Designing a minibinder for an HD-GYP domain protein

A protein surface that sets hydrocarbon side chains beside charged ones poses a double problem: a partner must fit it closely enough to exclude water, yet leave no buried charge uncompensated. The site considered here is such a surface, largely helical, on an HD-GYP domain-containing protein from Terrabacteria group bacterium ANGP1. All structures and changes in binding described here come from computation, not from experiment.

The target sequence: MKAVRHHHERYDGMGYPDGLRGEQIPLGARILAVADTFDAMTSERPYRAAMSDEAACAEIERCKGTQFDPEVADAFLRTRKSVSVVA

The starting minibinder, of 92 residues in four helices: SRPMNLMRVVMGFVLTEGMMRKLTEEDLEIVFELALDVLLRRFREEVEWRRREGRGDPERFARELRELFREFREMRDEILREYREFLRRMAQ

Structure prediction before any mutation:
């Protein structure tokens, strides 16, 4: 199975390539979608400024249930709070 | 922040206690493959950015590329170590 194929699927079924919805999307792909999006938003690039961790987390929160699996997004957001506190 | 530490965030998130309970071995393998793909993509982006930054100074670019490869291998090895540790725990 080529799991990389599905990391652009959206939880609401509006993604690609197969338009998988909800739990049709492999759990690993649902997990990576959140992490990859966070990485993309918070990485400093020469062609755009990085978002703050707080702004990126707010965007992930906003997209729960549409772009992201809400349980996965919540789990991720909990780990970000722990990392922020420790750091 | 360190550019490559974001990949460790991915693995730390995946391997947290809450998410581990929901994962089968197949799910974890999928996450591992995707995490490596993300790591490679970011590595290629870093190389390309540094190639443009280092125009006119090929020795600087070569040094930075060697450091990026070293960091990539270290991150990969750490991800593999975490993956094997979780497989071991799941087998209990």
């Amino acid at each position: 199975m080529k799991a990389v194929r599905h990391h652009h699927e959206r939880y609401d079924g509006m993604g690609y390539p197969d338009g998988l919805r909800g739990e049709q999307i492999p759990l690993g792909a649902r997990i990576l979608a959140v992490a990859d999006t966070f990485d993309a938003m918070t990485s400093e690039r020469p062609y755009r400024a990085a978002m703050s961790d707080e702004a990126a987390c707010a965007e992930i929160e906003r997209c729960k249930g549409t772009q992201f699996d809400p349980e996965v997004a919540d789990a991720f957001l909990r780990t970000r709070k722990s990392v922020s506190v420790v750091a | 922040s360190r550019p490559m530490n974001l990949m460790r965030v991915v693995m730390g998130f995946v391997l947290t206690e809450g998410m581990m309970r929901k994962l089968t071995e197949e799910d974890l393998e999928i996450v591992f493959e995707l995490a490596l793909d993300v790591l490679l993509r970011r590595f290629r982006e870093e190389v390309e950015w540094r190639r443009r930054e280092g125009r006119g100074d090929p020795e600087r670019f070569a040094r930075e590329l060697r450091e990026l490869f070293r960091e990539f291998r270290e991150m990969r090895d750490e991800i593999l170590r975490e993956y094997r540790e979780f497989l071991r725990r799941m087998a209990q």

Each mutant is compared with its parent, the best design up to that point, and all mutations are in the binder. The starting design has no reliably predicted position on the target.

The first mutant combines Val9→Ala and Phe13→Arg in helix 1 with Leu34→Met in helix 3, and it ranks worse. Helix 1 loses nonpolar surface and gains a charge, but neither parent nor mutant docks convincingly, so no contact explains the result.

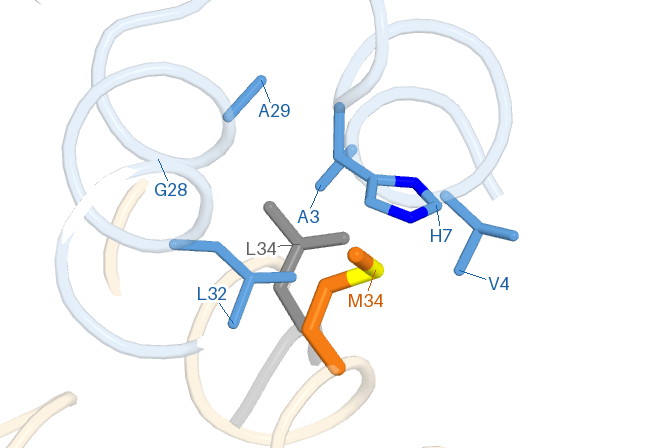
Leu34→Met, with the old side chain in gray, the new one in orange, and target residues including Val4, His7, Ala29 and Leu32 in blue. Here and below, any dashes link polar atoms that lie close in one sampled model; the text follows the consensus of the predictions, so the two can differ.

Lys22→Ala, in helix 2, is predicted to be harmful. A long cationic side chain shrinks to a methyl group. The charge may be useful, though the binder's placement is too uncertain to show a partner for it.

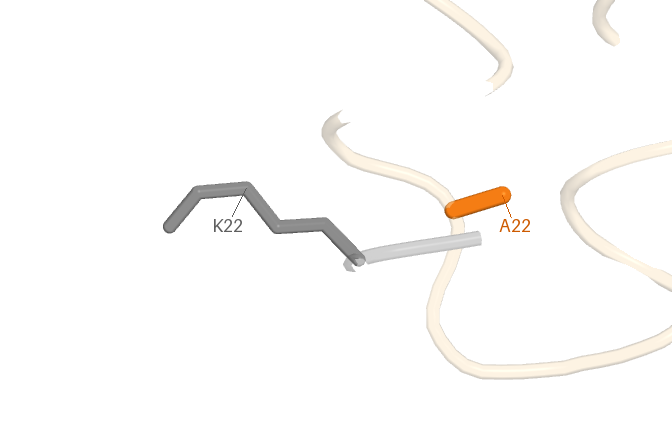
Lys22→Ala, with the old binder laid onto the new pose and no target residue near enough to draw.

Reversing a charge in helix 4 with Glu82→Arg also ranks lower. The complex remains ill defined and offers no structural reason.

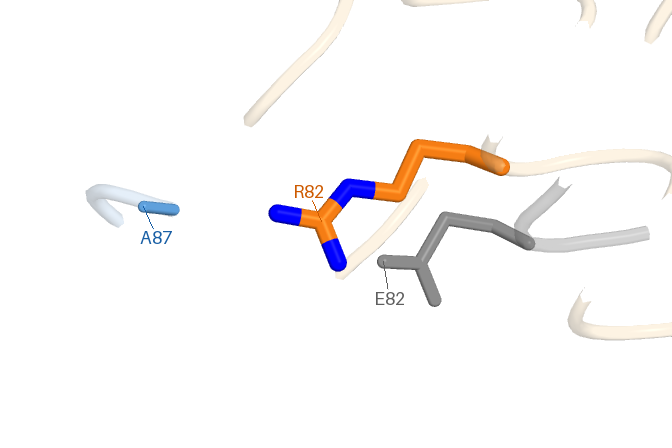
Glu82→Arg beside target Ala87.

A mutant carrying Phe13→Tyr in helix 1, Met19→Ile in helix 2 and Leu23→Phe in the following loop is inferior by the score. It adds a hydroxyl group, a β-branch and an aromatic ring without settling on the target, and their effects cannot be separated.

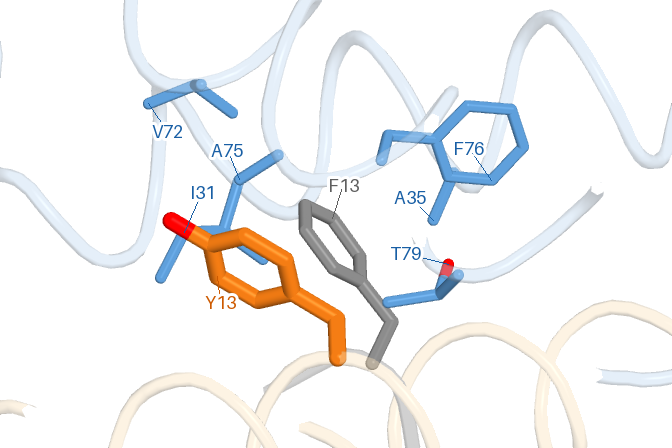
Phe13→Tyr among target Ile31, Ala35, Val72, Ala75, Phe76 and Thr79.

With Ile30→Val and Arg41→Glu in helix 3 and Glu67→Arg in helix 4, the design ranks about the same. The two reversals leave the net charge unaltered, and valine is only one carbon smaller than isoleucine. No clear binding mode emerges, and the starting design remains the parent.

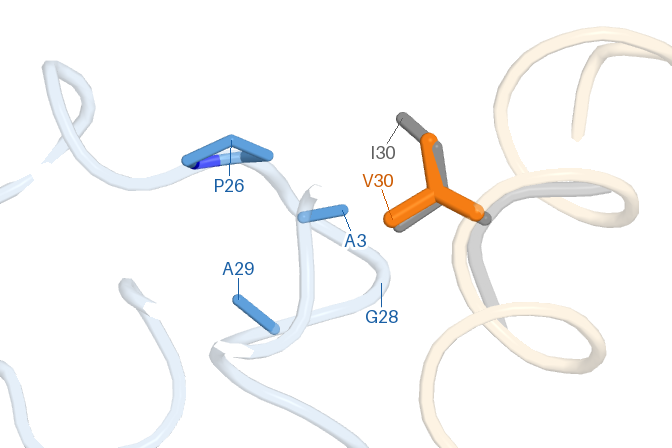
Ile30→Val near target Ala3, Pro26, Gly28 and Ala29.

The combination of Val10→Ile in helix 1 with Phe72→Val and Met75→Glu in helix 4 ranks far better, and the binder now has a well-defined position. Its Ile10 only grazes target Leu32 and Ala35, while its Val72 and Glu75 make no persistent contact with the target. These contacts hardly account for so large a gain. The extra carbon may improve the nonpolar fit, or the helix 4 changes may alter how the binder's own helices sit together, but no single mutation can take the credit. All three are carried forward in the new parent.

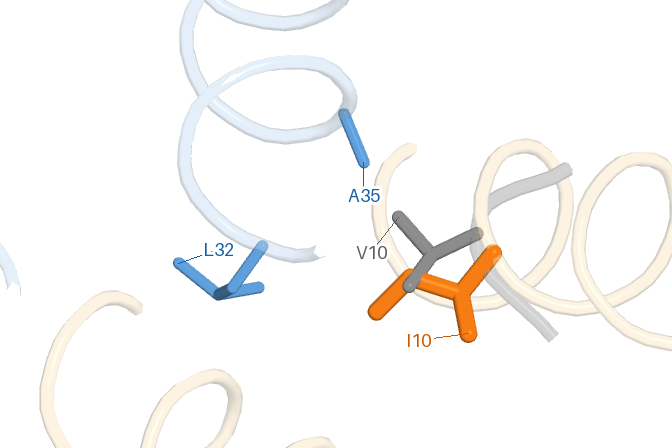
Val10→Ile next to target Leu32 and Ala35.

Asn5→Gln and Ile10→Leu in helix 1, together with Asp27→Glu in helix 3, rank far lower. In the parent, Asn5 brushes target Asp39 and Ser43, Ile10 lies lightly against target Leu32 and Ala35, and Asp27 rests on target Leu27. The mutant loses its defined placement. Since each substitution preserves chemical class, length or branching probably matters at one or more of these positions.

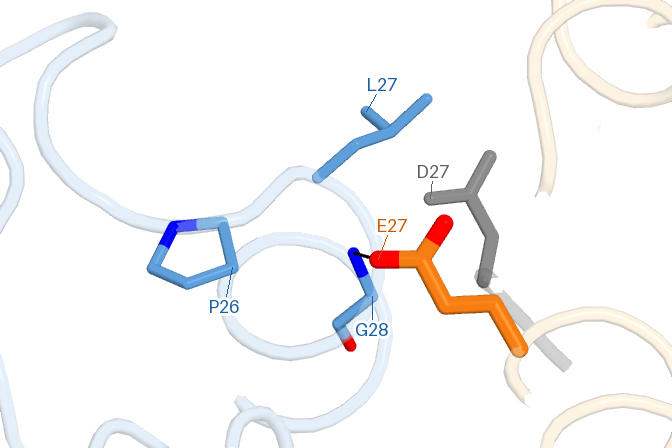
Asp27→Glu beside target Pro26, Leu27 and Gly28.

Three mutations in helix 3, Val31→Leu, Asp37→Met and Arg42→His, are jointly predicted to be very harmful. The parent's Val31 fits against target Gly28 and Ile31, and its Asp37 leans on target Val4. Its Arg42 forms salt bridges with target Asp36 and Asp39, despite the like charge of target Arg45 nearby. Histidine is shorter and mostly neutral, so losing those bridges is a plausible reason why the mutant no longer docks reliably, although the other two changes may contribute.

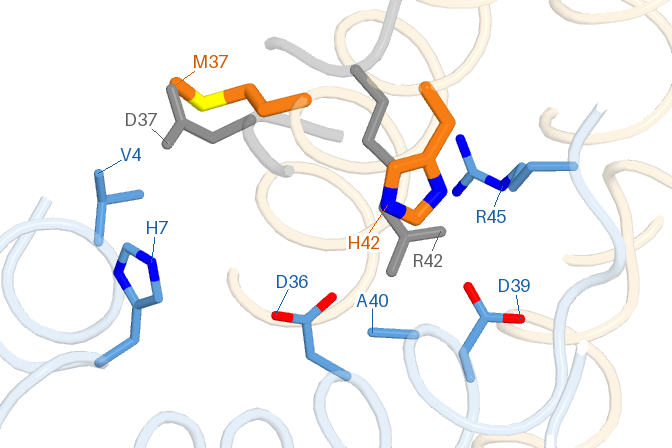
Arg42→His and Asp37→Met, with target residues including Val4, Asp36, Asp39 and Arg45.

Phe13→Met alone is far inferior by the score. The parent's ring projects from helix 1 into a hydrophobic patch formed by target Ile31, Val34, Val72, Ala75 and Phe76, whereas the mutant has no dependable position. Methionine is also nonpolar, which suggests that hydrophobicity is not enough and that a slender, flexible chain fills this patch poorly.

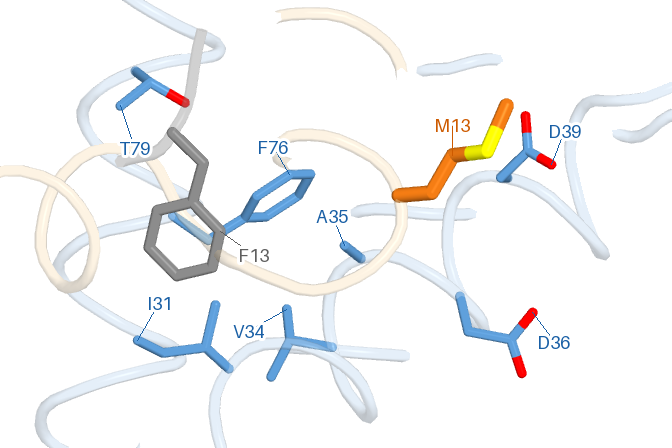
Phe13→Met, with the mutant laid onto the parent's pose, near target residues including Ile31, Val34 and Phe76.

Leu6→Arg and Phe13→Tyr in helix 1, with Val38→Tyr in helix 3, rank far worse. In the parent, Leu6 covers target Ala35 and Asp39, Phe13 occupies the hydrophobic patch, and Val38 meets target Asp36. Every replacement is larger and more polar, and the predicted complex becomes uncertain. Crowding or burial of polar groups may outweigh any attraction between the new arginine and the target's aspartates.

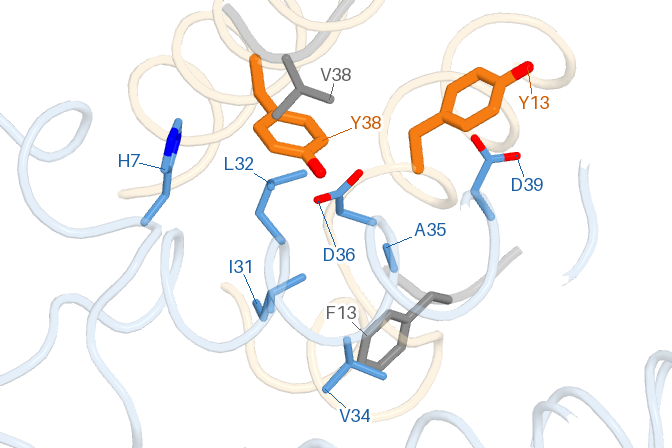
Phe13→Tyr and Val38→Tyr, superimposed on the parent's pose, with target residues including Ile31, Leu32 and Asp36.

Placing Lys22→Pro in helix 2 and Glu33→Tyr and Glu46→Ile in helix 3 is predicted to be strongly harmful. The parent's Lys22 pairs with target Glu71, its Glu33 lies against target Val4, and its Glu46 just reaches target Pro46. Proline cannot keep the salt bridge and tends to break helices. Either effect could explain why this mutant finds no settled position, but neither is isolated here.

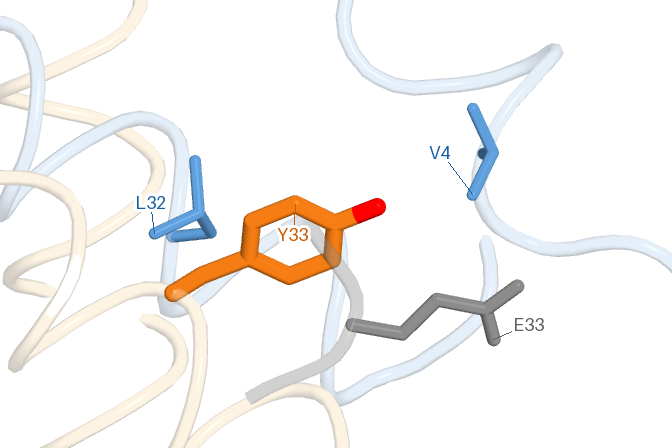
Glu33→Tyr, overlaid on the parent's pose, near target Val4 and Leu32.

The single mutation Phe13→Leu, in helix 1, ranks higher. Leucine retains the contacts with target Ile31, Ala75 and Phe76 and gives up those with target Val34 and Val72. Elsewhere, binder Ile10 now presses on target Leu32 and binder Lys22 on target Leu27, while binder Glu33 leaves target Val4. A compact, branched side chain may fill the patch more firmly than methionine, while letting neighboring residues settle closer than phenylalanine does. This mutant becomes the parent.

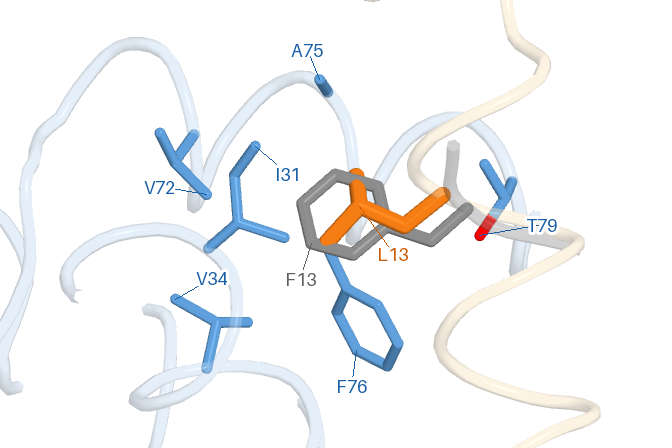
Phe13→Leu among target Ile31, Val34, Val72, Ala75, Phe76 and Thr79.

With Val31→Pro in helix 3, the design ranks far lower. Valine sits against target Gly28 and Ile31, where glycine's lack of a side chain permits a close approach. Proline removes a backbone hydrogen bond and probably distorts the helix at this tight spot, and the mutant cannot be placed with any assurance.

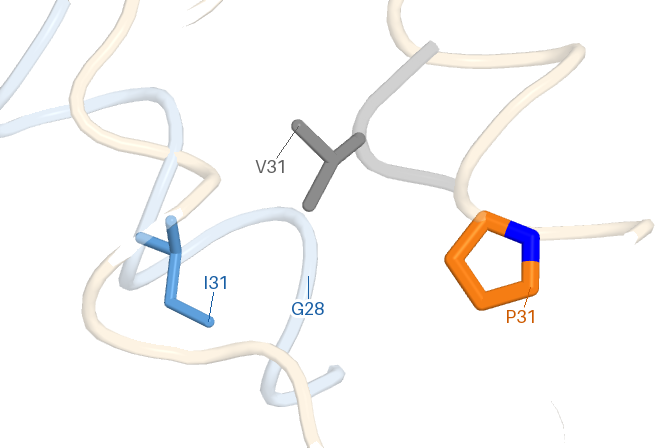
Val31→Pro, laid onto the parent's pose, opposite target Gly28 and Ile31.

A mutant with Pro3→Phe in helix 1, Asp37→Glu in helix 3 and Asp77→Arg in helix 4 is greatly inferior by the score. Of the original residues, only Asp37 consistently touches the target, at Val4. The loss of a clear binding mode could reflect the longer acid there or indirect effects of the other two mutations; the contacts do not decide.

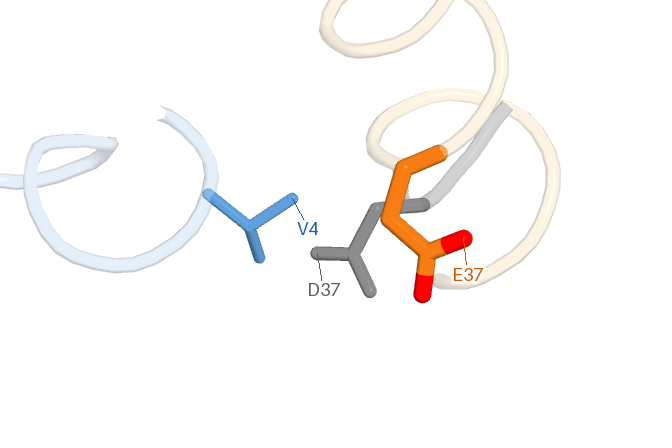
Asp37→Glu, superimposed on the parent's pose, beside target Val4.

Ser1→Glu at the amino terminus, Leu13→Phe in helix 1 and Glu45→Val in helix 3 together rank far worse. In the parent, Ser1 skims target Ser43 and Glu44, Leu13 sits in the hydrophobic patch, and Glu45 has no lasting target contact. Restoring phenylalanine undoes an earlier gain, but a previous parent docks well with it and this mutant does not. The other changes therefore probably contribute, perhaps through repulsion between binder Glu1 and target Glu44.

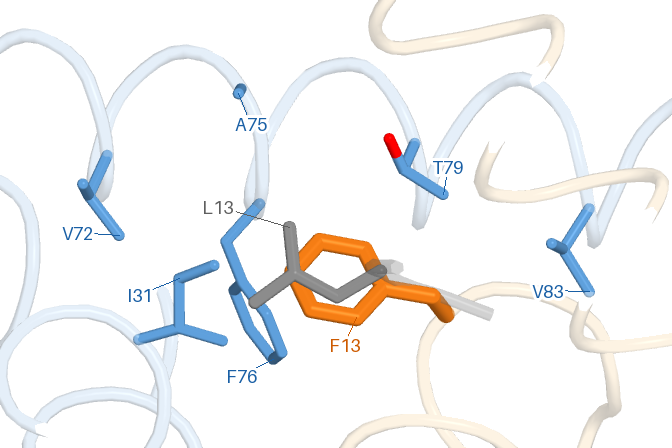
Leu13→Phe with target residues including Ile31, Val72, Ala75 and Phe76.

Arg51→Lys, in helix 3, is predicted to be harmless, leaving the ranking about level. The positive charge is conserved and neither side chain engages the target. Binder Lys22 loses its contact with target Leu27 at no evident cost, and the parent is retained.

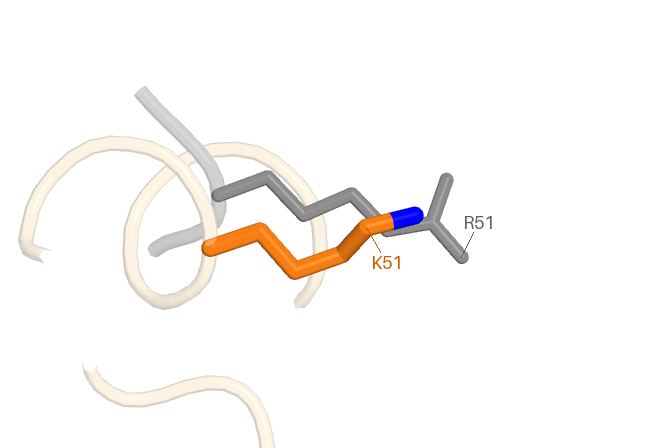
Arg51→Lys, with no target residue close enough to be shown.

Combining Leu13→Trp in helix 1 with Val31→Ser and Leu34→Met in helix 3 ranks far lower. All three parent residues make nonpolar contacts: Leu13 with target Ile31, Ala75 and Phe76, Val31 with target Gly28 and Ile31, and Leu34 with target Val4, His7, Ala29 and Leu32. The mutant's position is unresolved. Tryptophan may be too bulky, serine too polar or methionine too flexible, in any combination.

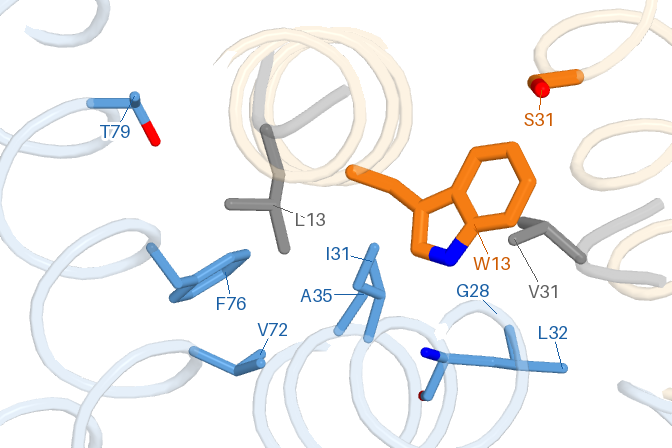
Leu13→Trp and Val31→Ser, with target residues including Gly28, Ile31, Val72 and Phe76.

Gly12→Pro, in helix 1, is predicted to be severely harmful. Glycine makes only glancing contact with target Thr79, so the disappearance of a defined complex more likely arises in the backbone. A kink here could displace the binder's neighboring Val9, Ile10 and Leu13.

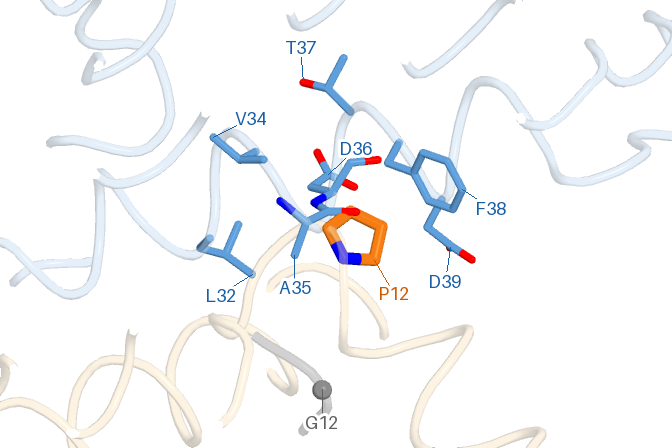
Gly12→Pro, overlaid on the parent's pose, near target residues including Leu32, Ala35 and Phe38.

Val9→Ile and Ile10→Val in helix 1, with Val31→Ala in helix 3, rank worse. The binder keeps a defined position, so Ile10 is not indispensable for docking in this background. Ile9 preserves the contacts with target Ala35, Phe38 and Phe76 and adds target Asp39, but Val10 only brushes target Leu32 and Ala35, and Ala31 keeps target Gly28 while losing target Ile31. Elsewhere, binder Leu6 gains target Leu32 and binder Met19 gains target Val72, while binder Val38 parts from target Asp36. The new contacts apparently fail to repay the looser fit of the two shortened side chains, and the parent stands.

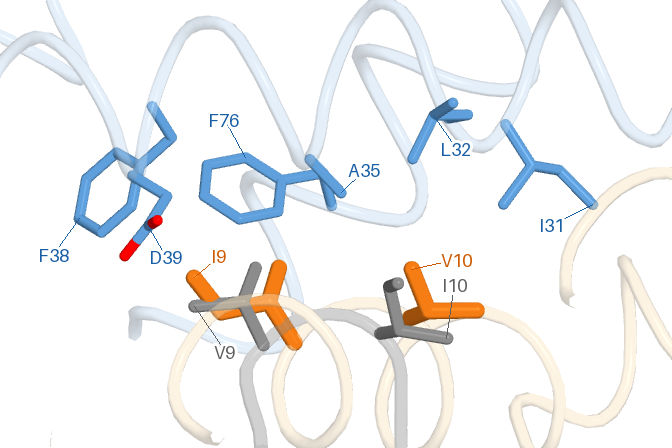
Val9→Ile and Ile10→Val among target Ile31, Leu32, Ala35, Phe38, Asp39 and Phe76.

The best design overall carries Val10→Ile, Phe13→Leu, Phe72→Val and Met75→Glu. It ranks far better than the starting design, and its interface is predicted with confidence.

Its sequence: SRPMNLMRVIMGLVLTEGMMRKLTEEDLEIVFELALDVLLRRFREEVEWRRREGRGDPERFARELRELFREVREERDEILREYREFLRRMAQ

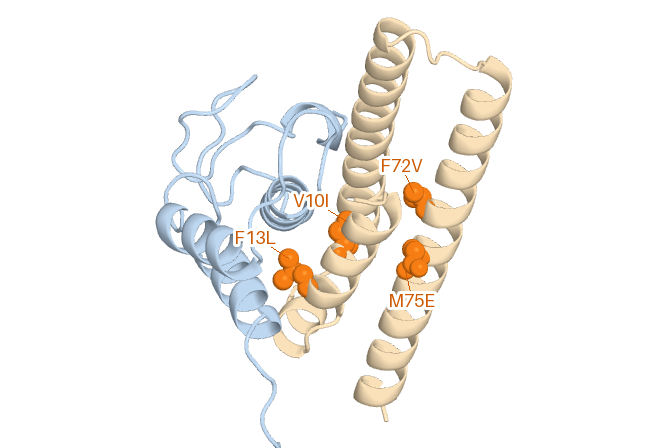
The whole final complex, with the target in pale blue, the binder in pale orange and the side chains that differ from the start as orange spheres.

The predictions favor a binder that meets this target with a closely fitted aliphatic face. On helix 1, Leu6, Val9, Ile10, Leu13 and Val14 cover target Ile31, Leu32, Ala35, Phe38, Ala75 and Phe76. Binder position 13 gives the clearest lesson, with leucine preferred to phenylalanine and methionine far behind both. Binder Met19 and Leu23 extend the face around target Ile31, while on helix 3, Ile30, Val31 and Leu34 supply branched nonpolar side chains for the surface around target Ala3, Val4, Gly28 and Leu32. Binder Asp27, Asp37 and Val38 add further packing. The target's acids are matched by long cationic side chains, with binder Arg42 serving Asp36 and Asp39 and binder Lys22 serving Glu71.

The predictions disfavor proline in the contacting helices, as at binder positions 12 and 31. With less certainty, because the mutations come in groups, they also argue against removing the salt bridges, shortening the side chains at binder positions 10 and 31, or putting bulky or polar groups into the nonpolar face. The binder's Val72 and Glu75 lie outside the interface, but they accompany the largest predicted gain and are worth keeping.